Recognition of an IS66 Orf2 like protein by a nanobody

The surface that this nanobody covers on the IS66 Orf2 like protein of Succinivibrio combines a leucine-rich stretch of helix with neighbouring strands and loops. It offers nonpolar side chains, accessible backbone groups and charges of both signs.

Target sequence: MKIDFSQGRITLVIVPFDLRFGYYRLAQISAELLHIDINKGQDYVVFISKKRSIAKIIYSDSKGNLLITRKLHQNKFQLLLARANGPAAEPLTVKELESYLDGEPLEIKRTSVLKG

Starting nanobody: QVQLVESGGGLVQAGGSLRLSCAASGRTSSITLMAWFRRAPGKEREFVAAIIVARGSTYYTDSVKGRFTISRDHAKNTVSLQMNSLRPEDTAVYYCAALTSNRSTRRFSLSWGQGTRVTVSA

A model of the two together, with the target as the first chain:
């Protein structure tokens, strides 16, 4: 099985959560926070843990539900906090997601990605 | 647009309590989460507590579990943070935040208040 992030929109949730949650609770949070129905198979939603050492990605395809857990050996996922009246989340490109999952910072495009 | 105004900060001795409040105004119907963050001098802003509007589910950073309680008054669009058993390490500027989500544009934004200072003396 290959995971193809181009199969859906990618949304990064900036507020960290307790990631002991499984697929179904994260899907519920996606609906409540973002109005995203993950079960339509059109979205990857990315969460980060409170310690920022773990990212979890949920997605639903035609065969089943995916829960992808990425734990960094070192470093922490960047916390993309908006300043006053700033953006919270926006679809990432596949390249941006892949860089983020490697623990790399999102640069100036981070600001444009966070706008709406 | 959402405007957030915090209150209730101050100076308190270790072991004491404070209650922070945050009133939301403006286009509050699109708020899906309200939260508290804090920034200690020389440090990055860190997550403290959040409450999800839909179910009232609450989330806390580990260092405040059992001591802090977030609650929301829907009728007043107010979120509160009850802070008990305060420690010098809790000294920070506390910021209220609201996450808004727009279904038609798929835009998500996090609005911030100006912050309220909490100082916990030994």
């Amino acid at each position: 099985m290959k995971i193809d992030f181009s199969q859906g929109r990618i949304t990064l949730v900036i507020v960290p959560f307790d990631l002991r949650f499984g697929y179904y609770r994260l899907a519920q949070i996606s609906a409540e926070l973002l109005h995203i129905d993950i079960n339509k198979g059109q979205d990857y939603v990315v969460f980060i843990s409170k310690k920022r050492s773990i990212a979890k990605i949920i997605y639903s395809d035609s065969k089943g539900n995916l829960l992808i857990t990425r734990k960094l050996h070192q470093n922490k996922f960047q916390l993309l906090l908006a300043r006053a009246n700033g953006p919270a989340a926006e679809p990432l490109t596949v390249k941006e997601l892949e860089s983020y999952l490697d623990g790399e910072p999102l640069e100036i495009k981070r600001t444009s990605v966070l706008k709406g | 647009q959402v405007q957030l105004v915090e209150s209730g900060g101050g100076l308190v001795q270790a072991g004491g309590s404070l209650r922070l409040s945050c009133a939301a105004s403006g286009r509050t119907s699109s708020i899906t989460l309200m939260a508290w963050f804090r920034r200690a001098p020389g440090k990055e802003r860190e997550f403290v507590a959040a409450i999800i509007v839909a179910r009232g589910s609450t989330y806390y950073t580990d260092s405040v579990k059992g001591r802090f309680t977030i609650s929301r008054d829907h009728a007043k669009n107010t979120v509160s943070l009850q802070m008990n058993s305060l420690r010098p390490e809790d000294t920070a500027v506390y910021y209220c935040a609201a996450l808004t989500s727009n279904r038609s544009t798929r835009r998500f934004s996090l609005s911030w208040g100006q912050g309220t200072r909490v100082t916990v003396s030994a």

Numbering runs sequentially along each chain, not by an antibody scheme, and residues belong to the binder unless assigned to the target. At the outset, CDR1 and CDR2 meet the helix around target Glu32 and Leu33, CDR3 extends across target Leu34 and Ala88, and the framework touches target Pro16, Lys50 and Leu81.

All structures and mutational effects here are computed predictions, not measurements. Each variant is compared with its parent, the best design so far, and only improvements are carried forward.

1. Arg55Tyr replaces a CDR2 arginine that hydrogen-bonds to target Gln28 and forms a salt bridge with target Glu32. The mutation leaves the predicted hold on the target far looser. No reliable pose emerges, but a neutral ring cannot reproduce the charge pair, which may explain the loss.

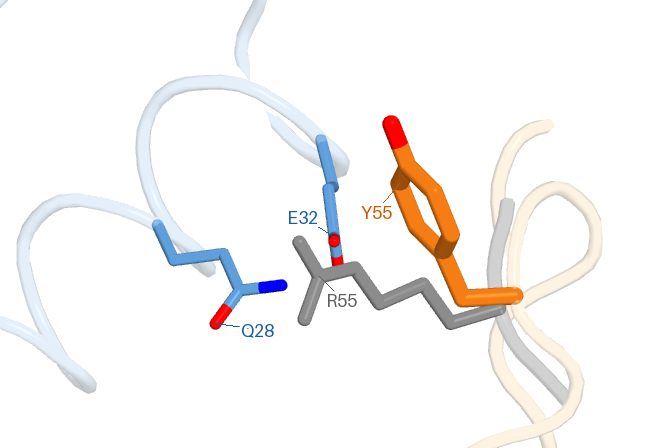
Arg55Tyr beside target Gln28 and Glu32, with the old side chain gray, the new one orange and target residues blue. The close-ups each come from a single predicted structure, whose polar contacts are dashed; only those that persist from model to model count as bonds in the text.

2. Thr32Tyr/Arg106Tyr alters a CDR1 threonine that hydrogen-bonds to the backbone of target Leu33 and a CDR3 arginine that pairs with target Asp43 while lying against target Arg9. The pair seems to hurt predicted binding severely. The variant cannot be placed with confidence; either bulky ring could disrupt a polar contact.

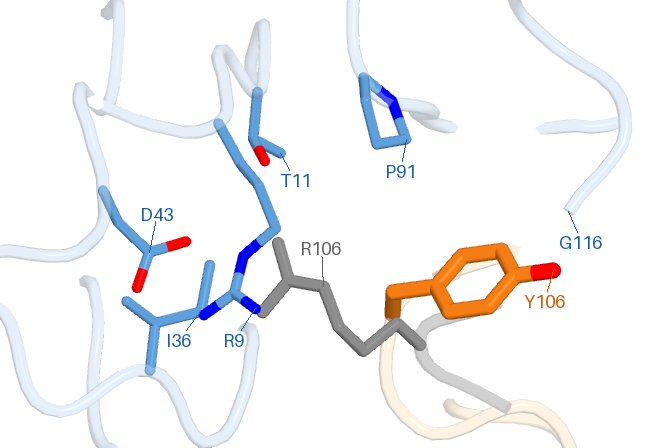
Arg106Tyr laid onto the parent's pose, near target Arg9, Ile36 and Asp43.

3. Arg55Asn/Phe108Ile changes the partner of target Glu32 and a CDR3 ring resting on target Thr11, Leu34 and Ala89. Of parent and variant, the better predicted binder is the parent. Asn55 trades the salt bridge for a hydrogen bond, while Ile108 loses target Thr11 but gains a backbone hydrogen bond with target Ala88. Lost charge or reduced packing could be responsible.

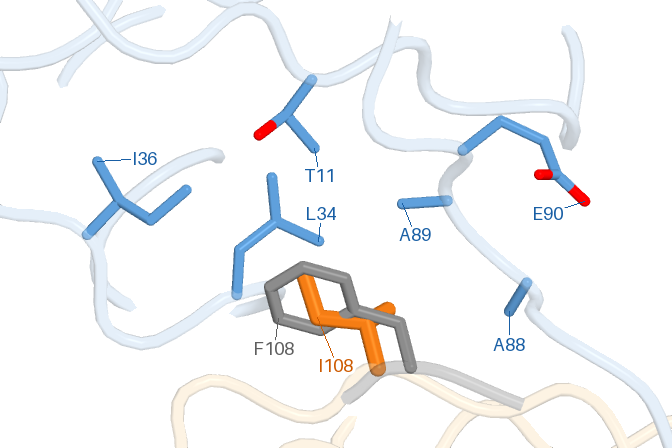
Phe108Ile among target Thr11, Leu34, Ala88 and Ala89.

4. Arg106Leu/Leu110Phe removes the charge facing target Asp43 and enlarges a CDR3 leucine that touches target Ala88. With these mutations, the binder is expected to rank below the parent. Its pose is uncertain, so the missing salt bridge and crowding by the ring remain only possibilities.

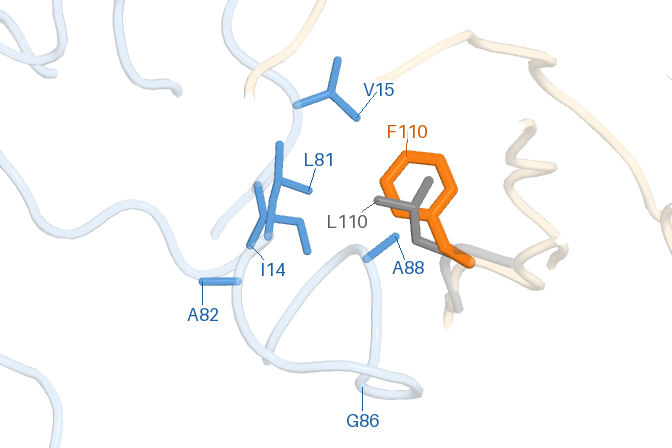
Leu110Phe near target Val15, Leu81 and Ala88.

5. Ser101Tyr/Phe108Tyr replaces a CDR3 serine hydrogen-bonded to the backbone of target Leu33 and adds a hydroxyl to the ring against target Leu34. The modelled grip is looser than the parent's. No dependable contacts can be assigned, although tyrosine may be too large for the serine's place.

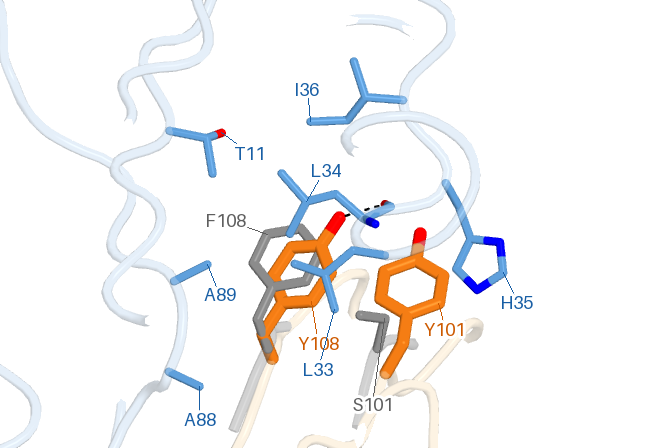
Ser101Tyr and Phe108Tyr around target Leu33, Leu34 and His35.

6. Phe108Tyr/Ser109Thr combines the same ring change with mutation of a serine that grazes target Pro87 and Ala88. The combination seems to help predicted binding and becomes the parent. Tyr108 keeps its packing on target Leu34 and Ala89, hydrogen-bonds to the backbone of that leucine and pairs its own backbone with target Ala88. Thr109 remains peripheral. The hydroxyl is a plausible but unisolated cause, which casts suspicion on Ser101Tyr in the preceding variant.

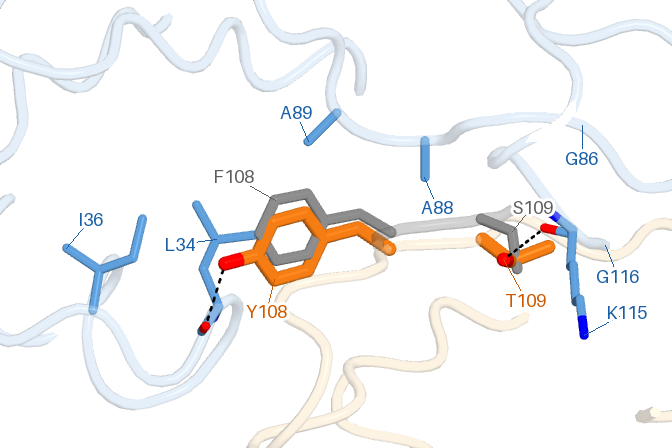
Phe108Tyr and Ser109Thr with target Leu34, Gly86, Ala88 and Ala89.

7. Leu110Val shortens a residue that now lies against target Val15 and Ala88 and shares a backbone hydrogen bond with target Gly86. Neither parent nor variant is predicted to bind better, so leucine stays. Valine touches target Leu81 and Ala88, while binder Leu33 and Phe47 take up target Val15, perhaps compensating.

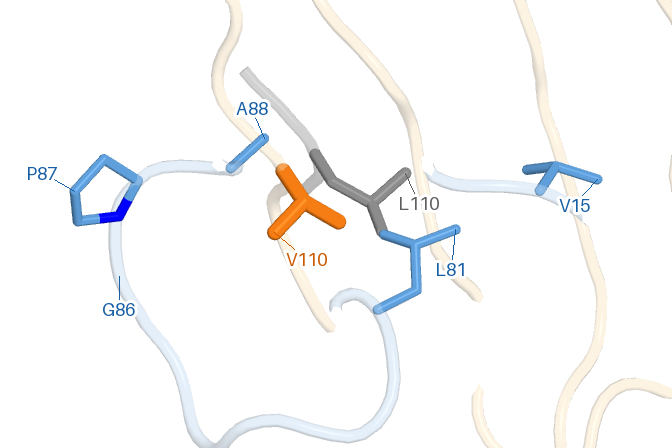
Leu110Val beside target Val15, Leu81, Gly86 and Ala88.

8. Leu33Ile/Arg106Trp alters a CDR1 leucine touching target Phe17 and Leu33, together with the arginine paired with target Asp43. The variant is expected to rank far below the parent. It has no trustworthy pose. Loss of Arg106 is a recurring suspect, but the altered branching at binder position 33 may also matter.

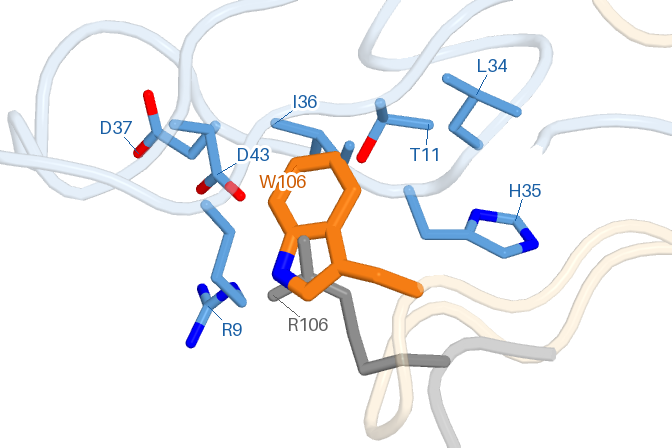
Arg106Trp laid onto the parent's pose, near target Arg9, Ile36 and Asp43.

9. Tyr59Trp/Arg107Val enlarges a CDR2 ring lying on target Phe17 and Phe21 and replaces a CDR3 arginine with no lasting target contact. The predicted hold becomes far tighter, and both mutations are kept. Trp59 hydrogen-bonds to the backbone of target Pro16 and covers target Phe17 and Asp18. An indole, with its broad face and NH donor, plausibly suits this loop, although Val107, also out of steady contact, could act indirectly.

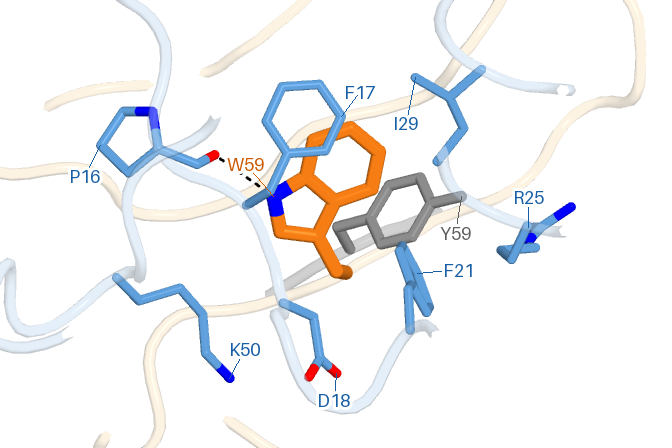
Tyr59Trp with target Pro16, Phe17, Asp18 and Phe21.

10. Thr100Glu puts a charge at a CDR3 position that has no steady partner on the target. It seems not to matter for predicted binding and is not retained. Glutamate finds no partner either, presumably the reason it is tolerated.

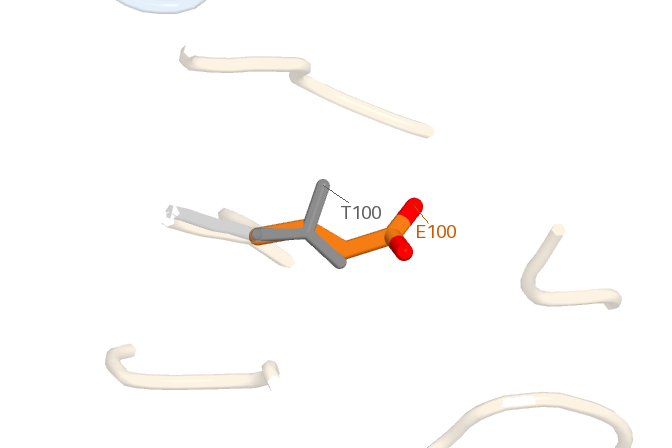
Thr100Glu, with no target residue close enough to be drawn.

11. Tyr108Met removes the ring that rests on target Leu34, Ala88 and Ala89, along with its hydrogen bond to the backbone of that leucine. Of the two designs, the parent is by far the better predicted binder. Methionine keeps some packing and the backbone pairing with target Ala88, but loses the side-chain hydrogen bond. This single mutation suggests that flexible nonpolar bulk cannot replace the phenol.

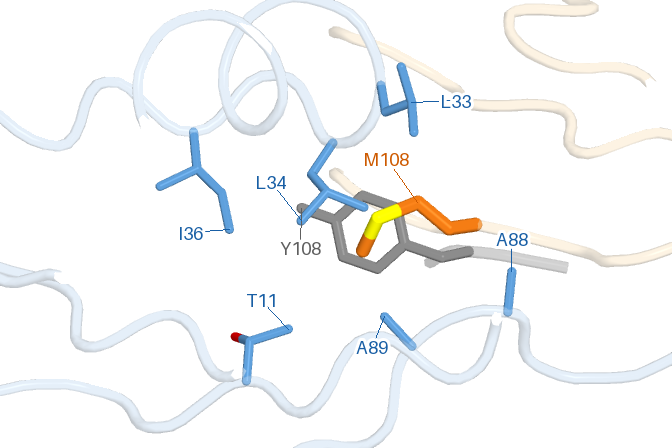
Tyr108Met among target Leu34, Ala88 and Ala89.

12. Ile52Val trims a CDR2 side chain touching target Ile29 and Glu32. The variant is expected to rank alongside the parent, which stays. Valine contacts target Glu32 and Leu33, apparently an even exchange along the helix.

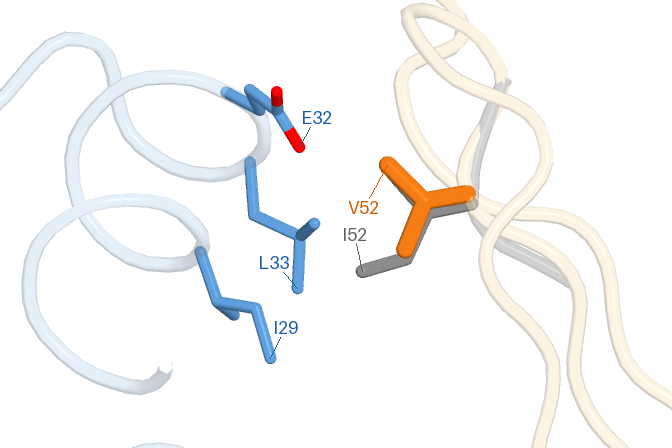
Ile52Val beside target Ile29, Glu32 and Leu33.

13. Trp59Tyr/Tyr108Arg changes the rings that hydrogen-bond to the backbone at target Pro16 and Leu34, respectively. It leaves the computed hold far looser. Tyr59 returns to target Phe17 and Phe21 without that bond, whereas Arg108 preserves the bond to target Leu34. Losing the indole, bringing charge onto a nonpolar patch, or both could account for the result.

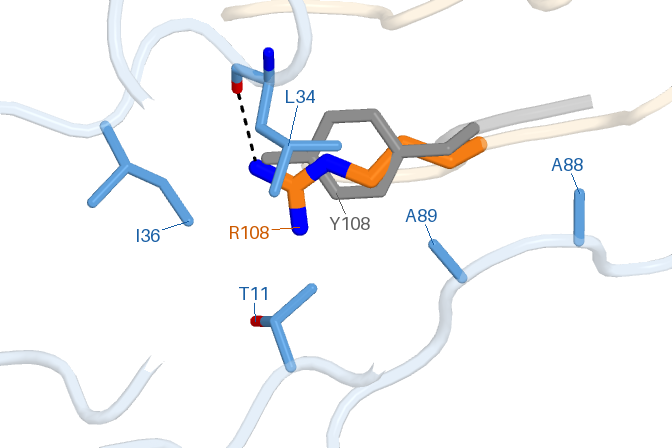
Tyr108Arg near target Leu34, Ala88 and Ala89.

14. Leu99Phe enlarges a CDR3 residue lying between target Leu33 and Ala88. It seems to help predicted binding and is carried forward. Phenylalanine keeps those contacts and also reaches target Val15 and Leu34, probably filling the nonpolar space more completely.

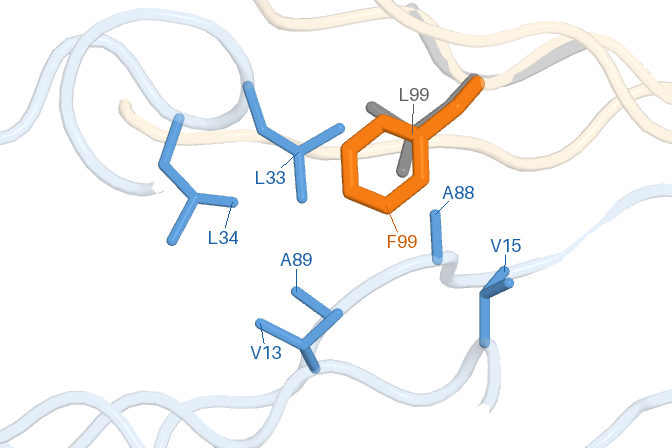
Leu99Phe among target Val15, Leu33, Leu34 and Ala88.

15. Phe99Ala/Leu110Asp removes that ring and puts an acid in place of the leucine on target Val15 and Ala88. Between parent and variant, the prediction strongly favors the parent. Ala99 scarcely reaches the target, and Asp110 turns to target Gly86 and Pro87. Ser101 and Trp112 also lose hydrogen bonds. Both mutations strip away nonpolar packing, the likely cost.

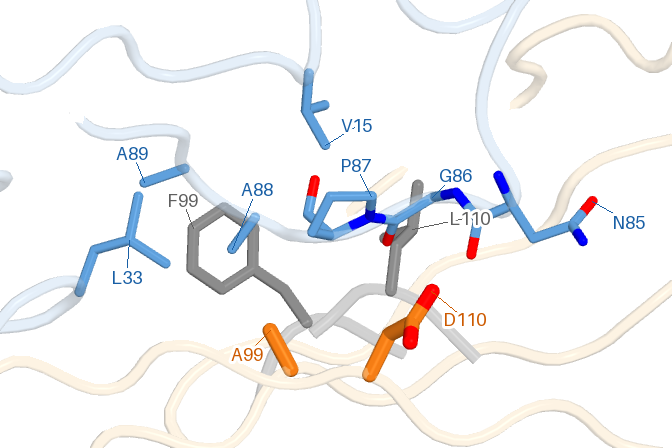
Phe99Ala and Leu110Asp with target Val15, Leu33, Gly86 and Ala88.

16. Phe99Ala/Tyr108Phe removes the ring spanning target Val15 and Leu33 and the hydroxyl bonded to target Leu34. With this pair, the binder is expected to rank far below the parent. Phe108 retains its packing without the side-chain hydrogen bond, and Ala99 only brushes target Ala88. Both losses may contribute, so the hydroxyl's share remains unknown.

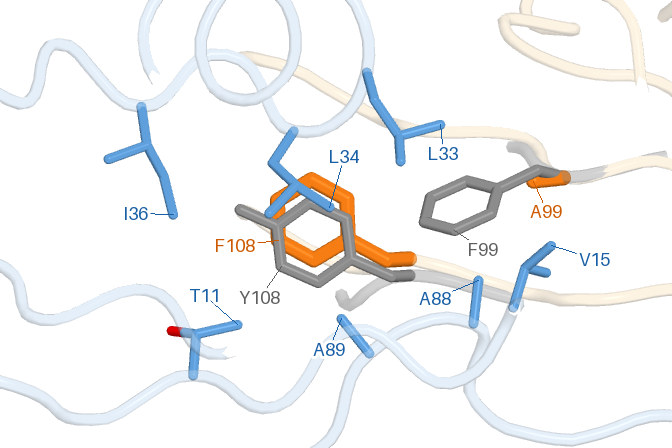
Phe99Ala and Tyr108Phe with target Val15, Leu33, Leu34 and Ala88.

17. Arg106Tyr/Thr109Leu replaces the partner of target Asp43 and a threonine skimming target Gly86 to Ala88. The modelled grip is much looser. Tyr106 shifts to target Glu90 and Pro91, Leu109 makes little contact, and Arg103 loses its hydrogen bond to target His35. The missing salt bridge fits every setback involving position 106, although that arginine is never mutated alone.

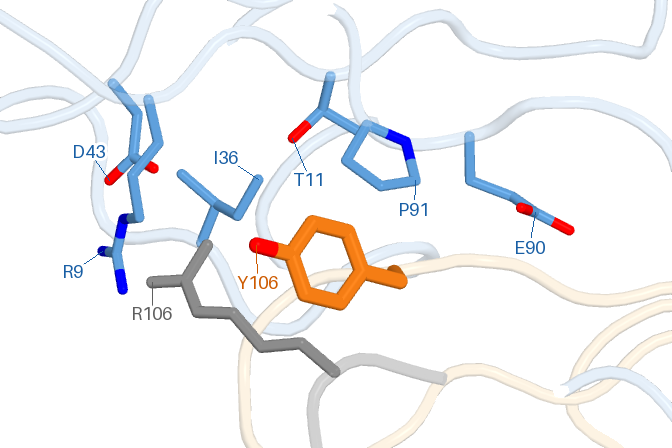
Arg106Tyr with target Arg9, Asp43, Glu90 and Pro91.

18. Ser101Leu/Leu110Ile changes the serine bonded to the backbone of target Leu33 and the leucine against target Val15 and Ala88. The pair seems to hurt predicted binding greatly. Leu101 touches target Leu34 and His35 but cannot supply the hydrogen bond, and Ile110 loses target Val15. The earlier tolerance of Val110 points tentatively to the serine as the greater loss.

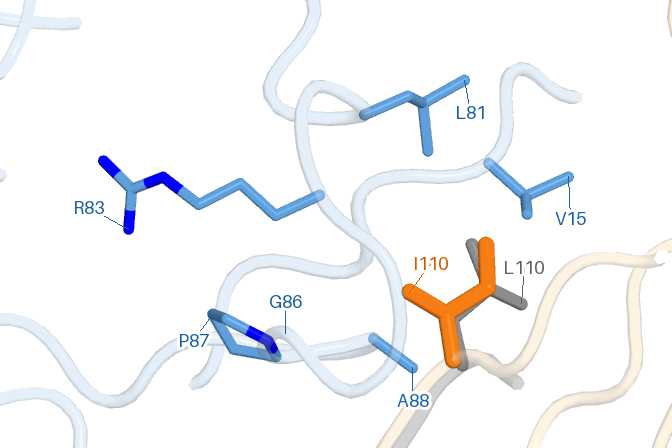
Leu110Ile near target Val15, Gly86 and Ala88.

19. Tyr108Leu/Ser111Asn replaces the phenol bonded to target Leu34 and a CDR3 serine in glancing contact with target Asn85. Of the two designs, the parent is predicted to bind far better. Leu108 covers the nonpolar patch without the side-chain hydrogen bond, and Asn111 stays marginal. Thr32 loses its bond to target Leu33, and Phe99 leaves target Leu33 and Leu34, suggesting that tyrosine also helps to seat its neighbours.

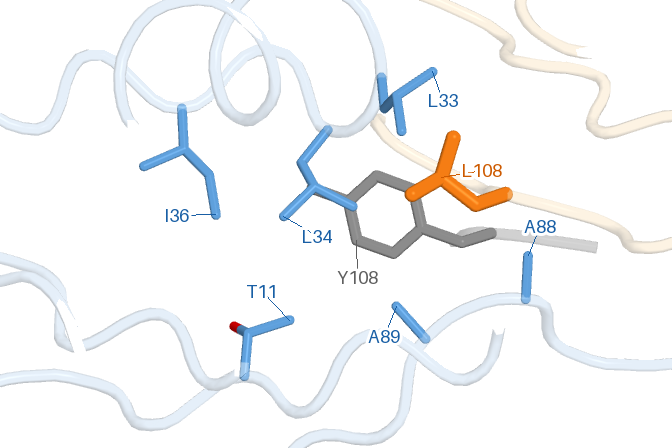
Tyr108Leu among target Leu33, Leu34, Ala88 and Ala89.

The best design overall is variant 14, which carries Tyr59Trp/Leu99Phe/Arg107Val/Phe108Tyr/Ser109Thr. Its interface is modelled with confidence, and it is predicted to bind far better than the starting nanobody.

Final sequence: QVQLVESGGGLVQAGGSLRLSCAASGRTSSITLMAWFRRAPGKEREFVAAIIVARGSTWYTDSVKGRFTISRDHAKNTVSLQMNSLRPEDTAVYYCAAFTSNRSTRVYTLSWGQGTRVTVSA

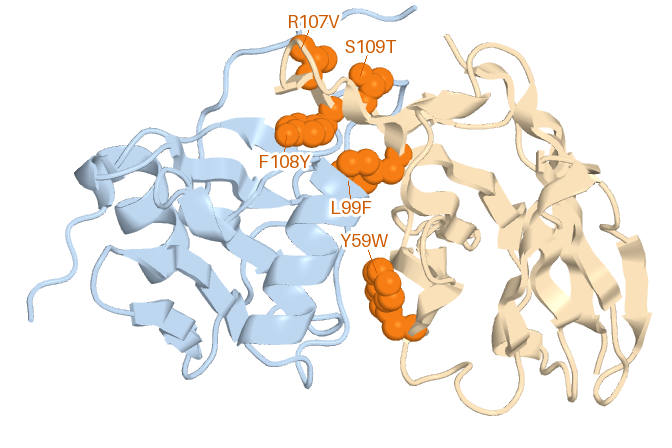
The whole final complex, with the target pale blue, the binder pale orange and side chains that differ from the start as orange spheres.

The predictions favor a binder that covers this target's nonpolar surface with aromatic rings while hydrogen-bonding to its backbone. The clearest cases are Phe99, over target Val15, Leu33, Leu34 and Ala88, and Tyr108, which combines packing with a bond to target Leu34. Trp59 appears to serve similarly at target Pro16 and Phe17, although its gain comes together with Val107.

Around these rings, the predictions favor keeping Arg55 opposite target Glu32. Paired mutations also support Arg106 opposite target Asp43, small hydroxyl side chains at binder positions 32 and 101, and an aliphatic residue at 110. Valine at 52 or 110 and glutamate at 100 are tolerated without benefit. The changes to avoid are removing the salt-bridging arginines, putting bulk in place of Thr32 or Ser101, stripping the rings from 99 or 108, and introducing charge at 108 or 110.